User: A lone cysteine sits in a loop of mRNA interferase MazF from Profundicola chukchiensis, and an antibody Fv is modelled against that loop and the nearby strands.

Target sequence: MKNLFYINNLDWWVLLLPHPKIASRFDYEVYKTKTSCFPLLKGIKTENQPIRVQQISVGITKKQVQLLDIELNKLIKDLLA

Starting Fv: VH: QVQLQESGPGLVAPSQSLSITCTVSGFSLTENDVNWVRQPPGKGLEWLGMISYDGDTLYNSALKSRLSISKDNSKSQVFLKMNSLHTDDTARYYCARNFIRSMDYWGQGTTVTVSS VL: DIVLTQSPASLSASVGETVTITCRASGNLSYLVAWYQQKQGKSPQLLVYVAMMLADGVPSRFSGSGSGTQYSLKINSLQPDDFGSYYCQHRDRSITFGGGTKLEIK

Here is the predicted structure of the unmutated complex.
């Protein structure tokens, strides 16, 4: 299963970690590069539900979070199809 | 081709300081994080700390009081300094590039022996 | 702090056999487990990251699996070049390694 994705419109890498019981729910981690030790964002995304942000770096804009929400939903839909 | 290479003193007396240089090529220290790991002879791996692309550091809590990691981006070099050496600090010292909660490229390591 | 316990500490196996090495954790690792191979006298090499993703150039006879607090590295059709030590690793902020497993080929 592929768990690491590049998001072109954000220039970010996203790691999706499946929830053990809820198939549509993922923990996510966002990295500026694949070699960064610390994510820019961490949280939970469930298909067709608003993104939940648990950790966010300084300088991340609301628009970037909104775009991430859309892109995570697309990725999860593709994974579950 | 990504490469890391450690260079250190070989033999050091107890109570002195250790300085090791990691020279990297094939990637930029302005875009990549680097970890330090050591391995005592015949034993397992122990993480020492890291330096991020923007210069932030994090250290193994057990060793934090004795460790300092710094870098020179223009020279492609990362530096490890450890003070107040004990014979227990005898080990092979590695630098390694960070990769998604892991380390994808490692140097060959340099052996440091702490002995009187 | 998370503690990683590897088992077995050592094992011997013949070429062509399948072996499994286990990493158990004191808390949930959320798939954030890596596996390394270290051949005698060499630096560690990444085999698996995020529990099941093969690093570039790693043969498909290596596989990682697991969830929660228990993760495994499986080596199918063991080759002579596979002998050495194997380490699991987890990263939260800091990095923790398992104690290692020494694999000897009969």

How should I read the edits?

Expert: Every structure and effect on binding here comes from computation, not experiment. Numbering is sequential along each chain. Antibody residues carry VH or VL; all others are the target's. Each trial is compared with the working design, the best so far.

User: What does VH I100H/VL V50G do?

Expert: Predicted binding is much weaker. In CDR-H3, VH Ile100 lies against Leu4, Tyr31 and Lys34, sharing a backbone hydrogen bond with Lys34, while VL Val50 covers Leu15. The variant has no reliable placement. A polar histidine and a glycine probably serve this largely nonpolar patch poorly.

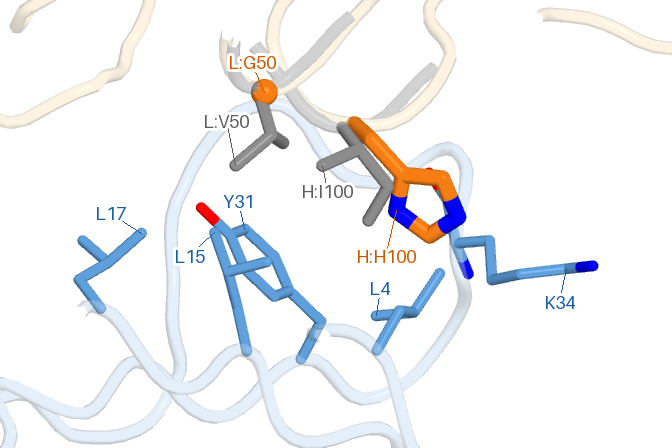
VH I100H/VL V50G laid onto the earlier pose near Leu4, Leu15 and Lys34, with old side chains gray, new ones orange and target residues blue. Here and below, any dashes link polar atoms that lie close in one sampled model; a bond that most other predictions lack is treated as absent in the text.

User: And VH D33N/VL R93Q?

Expert: This is expected to reduce affinity sharply. VH Asp33, in CDR-H1, touches Ser36 and Cys37 and hydrogen-bonds to the backbones of Thr35 and Cys37. VL Arg93 rests against Phe38. Both edits remove a charge, but the new pose is too uncertain to show which matters.

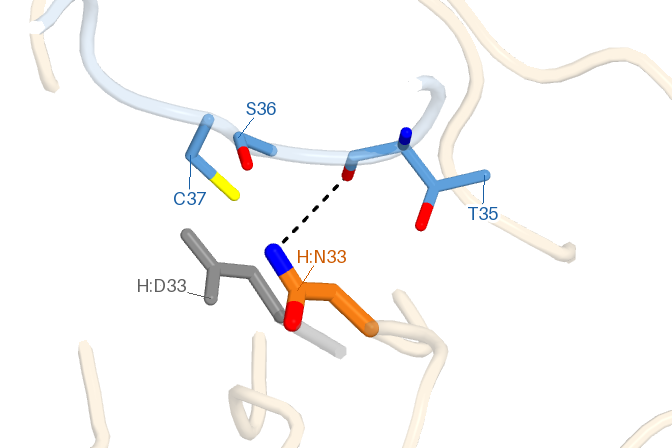
VH D33N beside Thr35, Ser36 and Cys37.

User: What about VH D33K/M50L?

Expert: Predicted binding is greatly reduced, with no dependable pose. Lysine reverses the charge and cannot accept a hydrogen bond as aspartate does. Branched leucine may also fit Cys37 and Phe38 less well than the flexible VH Met50.

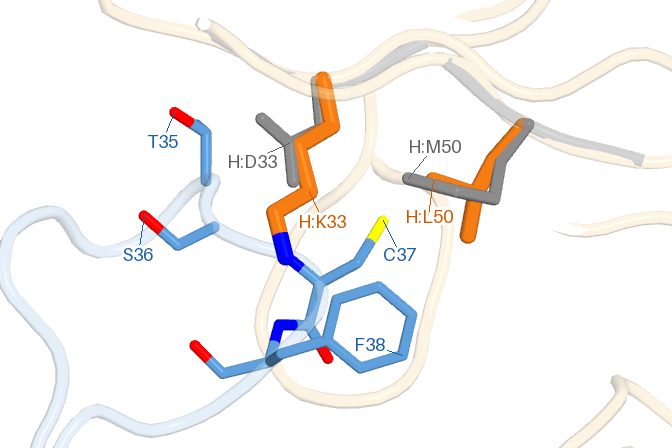
VH D33K/M50L laid onto the earlier pose near Thr35, Cys37 and Phe38.

User: How does VH D33L/VL Y31S fare?

Expert: Much weaker binding is predicted. Leucine offers the loop's backbone no polar side chain, and serine lacks the ring that VL Tyr31 lays against Leu17 and Pro18. Either could explain why the Fv finds no settled position.

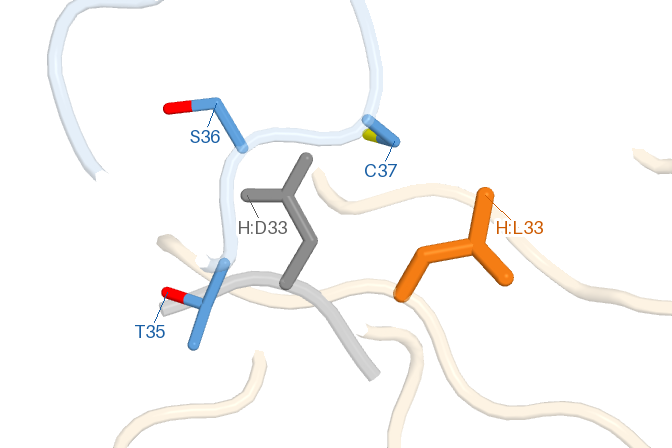
VH D33L beside Thr35, Ser36 and Cys37.

User: And VH E31Q/R97S?

Expert: Predicted binding is reduced. VH Gln31 keeps the glutamate's backbone hydrogen bond to Thr35, but VH Ser97 loses the arginine's contact with that threonine. The backbone bond between VH Asp33 and Thr35 also disappears, suggesting a looser hold on the loop.

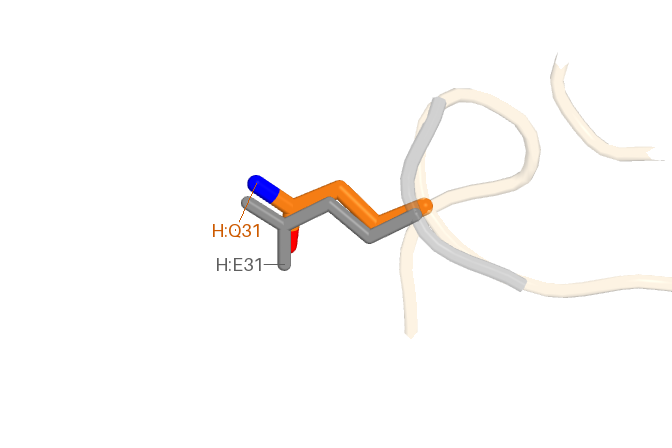
VH E31Q, with no target residue close enough to draw.

User: What happens with VH D33N/VL M52Y?

Expert: Predicted binding is far weaker, and the pose is unresolved. VL Met52 only grazes Asn3, so little contact is at stake there. Suspicion falls on replacing VH Asp33 again, although the bulky tyrosine could contribute.

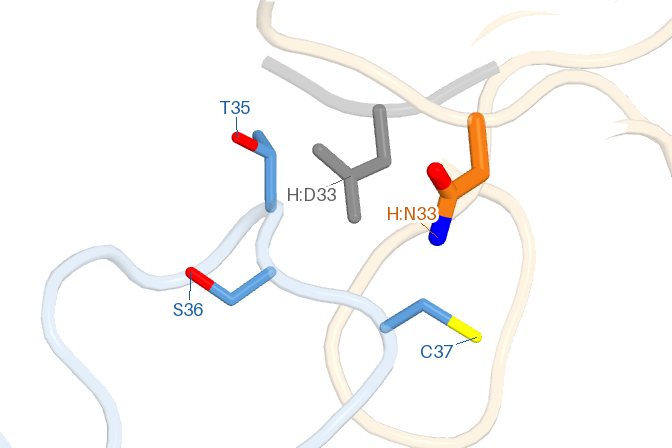
VH D33N near Thr35, Ser36 and Cys37.

User: What about VH D33S/R101T?

Expert: The pair is expected to reduce affinity greatly. VH Arg101 forms a salt bridge with Glu29 and a hydrogen bond with Tyr31, despite the like charge of nearby Lys42. Short, neutral threonine cannot make that bridge, and serine may not reach the Cys37 backbone. No trustworthy pose emerges.

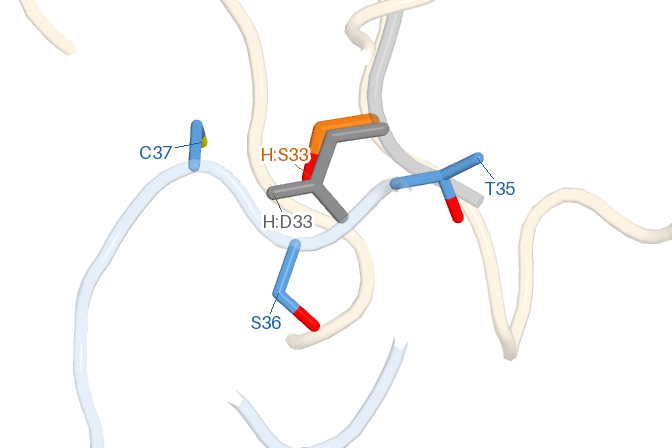
VH D33S beside Thr35, Ser36 and Cys37.

User: And VH D33Q/R101Y?

Expert: Predicted binding is again much weaker, without a clear placement. Tyrosine has more reach than threonine but no positive charge for Glu29. Glutamine simultaneously lengthens and neutralizes VH position 33, so the cause stays ambiguous.

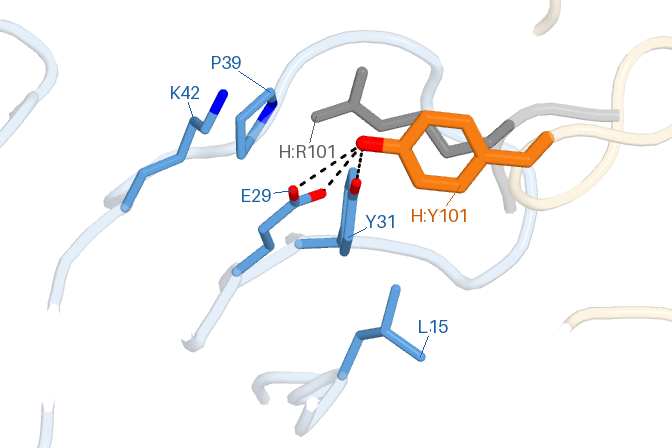
VH R101Y near Glu29, Tyr31 and Lys42.

User: What does VL V50K/R93W do?

Expert: It is expected to reduce affinity substantially. Lysine brings charge where valine meets nonpolar Leu15, and tryptophan adds rigid bulk where arginine meets Phe38. Both are plausible problems, but the pose is too doubtful to tell.

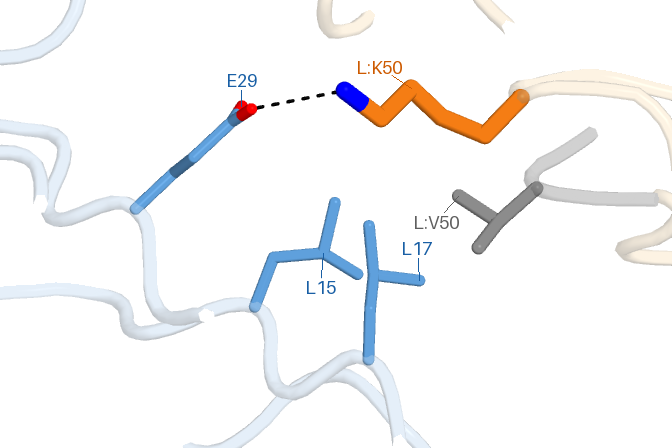
VL V50K near Leu15, Leu17 and Glu29.

User: How about VH D33G/VL M53N?

Expert: Predicted binding is improved, and both edits enter the working design. VH Gly33 keeps the backbone bond to Thr35 while giving up the aspartate's contacts with Ser36 and Cys37. VH Ser52 now meets Cys37 and Phe38, and VH Asp56 meets Phe38, perhaps because glycine lets the loop settle toward CDR-H2. VL Asn53 hydrogen-bonds to Asn3, where methionine only brushes Met1 and Asn3. Some packing is lost, including VL Tyr31 against Leu17. Neither edit can be credited alone.

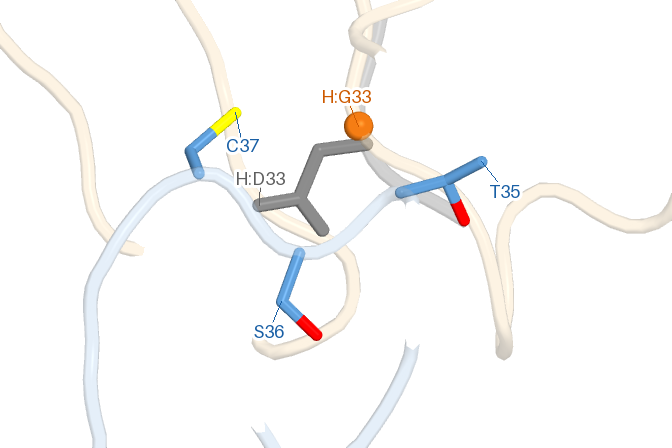
VH D33G beside Thr35, Ser36 and Cys37.

User: And VH G33N/N98P?

Expert: Predicted binding is greatly reduced, with no credible pose. VH Asn98 touches Cys37 and hydrogen-bonds to the backbones of Thr35 and Ser36. Proline cannot donate such bonds and constrains CDR-H3, while asparagine refills the space at VH position 33.

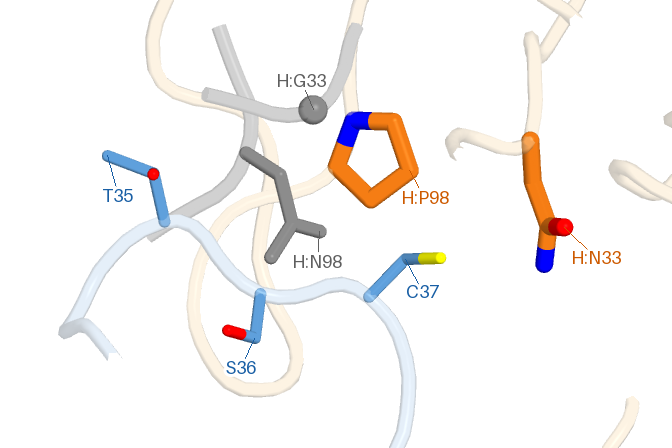
VH G33N/N98P beside Thr35, Ser36 and Cys37.

User: What about VH G33D/VL Y31D?

Expert: Far weaker binding is predicted. VH Asp33 recovers its original contacts, but VH Ser52 and VH Asp56 lose theirs, suggesting the two arrangements compete. VL Asp31 only skims Pro18, which the tyrosine ring covers.

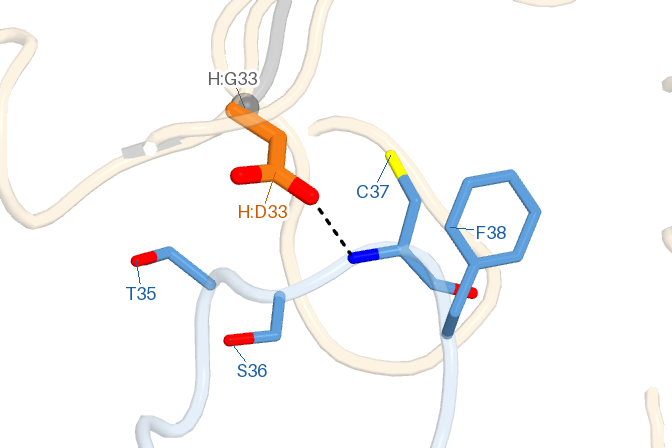
VH G33D near Thr35, Ser36, Cys37 and Phe38.

User: And VH G33D/I100V?

Expert: Predicted binding is sharply reduced. The same CDR-H2 contacts vanish, and this time VH Asp33 also lacks the backbone bond to Thr35. The shorter VH Val100 keeps its hold on Lys34 but trades Leu4 for Leu15. Its share of the loss is unclear.

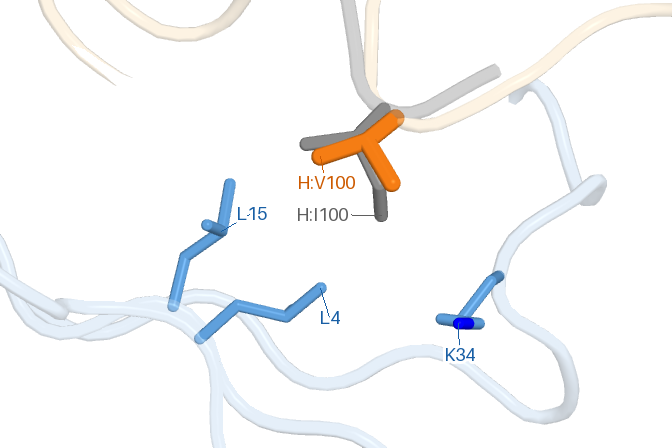
VH I100V near Leu4, Leu15 and Lys34.

User: What does VH G33N/VL R91F do?

Expert: Predicted binding is much weaker, and the pose shifts. VL Arg91 hydrogen-bonds to the Cys37 backbone; phenylalanine cannot, and makes no consistent contact. VH Asn33 touches Cys37 but loses the Thr35 bond. Other hydrogen bonds form to Lys34 and Asn3, apparently without making up for lost contacts at Thr35 and Phe38.

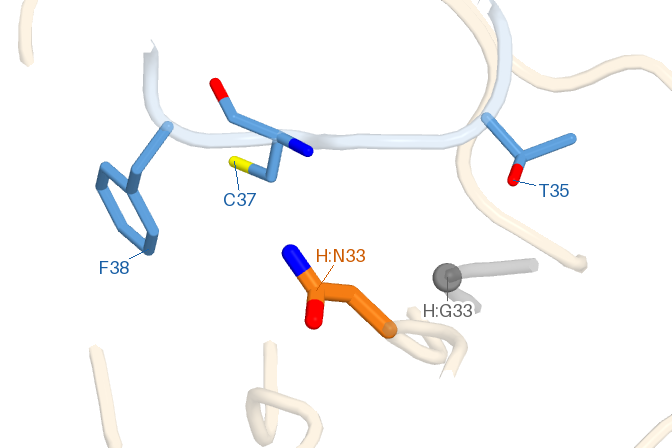
VH G33N near Thr35, Cys37 and Phe38.

User: How does VH T57H/L58Q fare?

Expert: It is expected to enhance affinity, and both edits are kept. In CDR-H2, VH His57 only brushes Phe38, as threonine does, and VH Gln58 lies against that ring much like leucine. These contacts do not explain the gain.

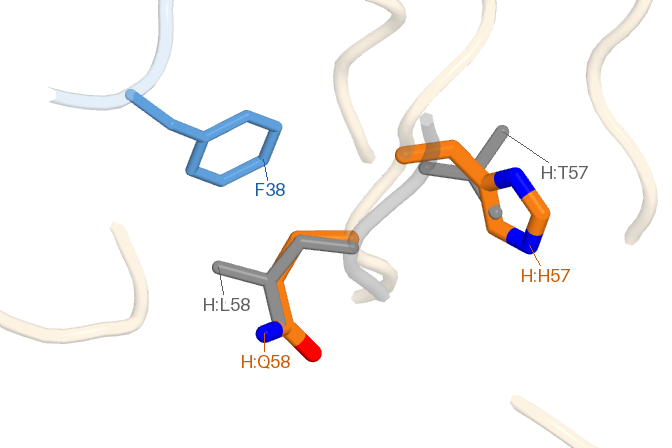
VH T57H/L58Q beside Phe38.

User: Which design comes out best overall?

Expert: The one carrying VH D33G/T57H/L58Q and VL M53N. Its predicted binding is far stronger than the start's, with moderate confidence in the modelled interface.

Final Fv: VH: QVQLQESGPGLVAPSQSLSITCTVSGFSLTENGVNWVRQPPGKGLEWLGMISYDGDHQYNSALKSRLSISKDNSKSQVFLKMNSLHTDDTARYYCARNFIRSMDYWGQGTTVTVSS VL: DIVLTQSPASLSASVGETVTITCRASGNLSYLVAWYQQKQGKSPQLLVYVAMNLADGVPSRFSGSGSGTQYSLKINSLQPDDFGSYYCQHRDRSITFGGGTKLEIK

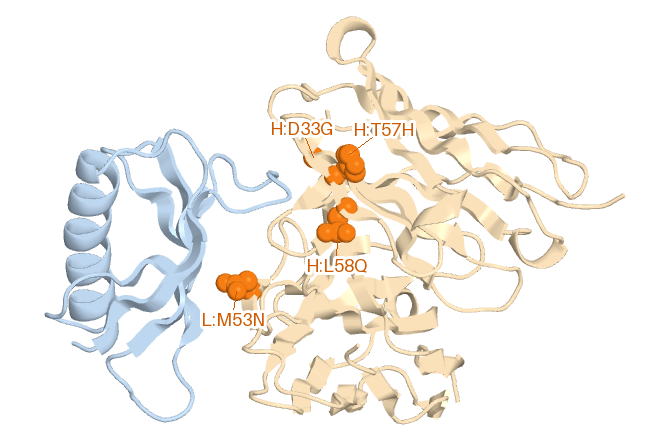
The final complex, with the target pale blue, the binder pale orange and side chains that differ from the start as orange spheres.

User: So what does this target want from a binder?

Expert: The predictions favor a close hold on the loop from Lys34 to Phe38. That means backbone hydrogen bonds from VH Gly33 and VH Ile100, polar partners at VH Asn32, VH Asn98 and VL Arg91, and VH Arg97 against Thr35. Glycine at VH position 33 appears to leave room for CDR-H2, where VH Met50, VH Ser52, VH Asp56 and VH Gln58 surround Phe38.

Along the strands, they favor hydrophobic cover: VH Ile100 and VL Val50 around Leu4 and Leu15, VL Leu32 at Leu17, and VL Tyr31 at Pro18. VH Arg101 supplies a positive charge for Glu29, and VL Asn53 an amide for Asn3.

They disfavor restoring a side chain at VH position 33, shrinking or polarizing that hydrophobic cover, and removing the loop's hydrogen-bond partners or the salt bridge. Because every trial pairs two edits, these preferences remain inferences.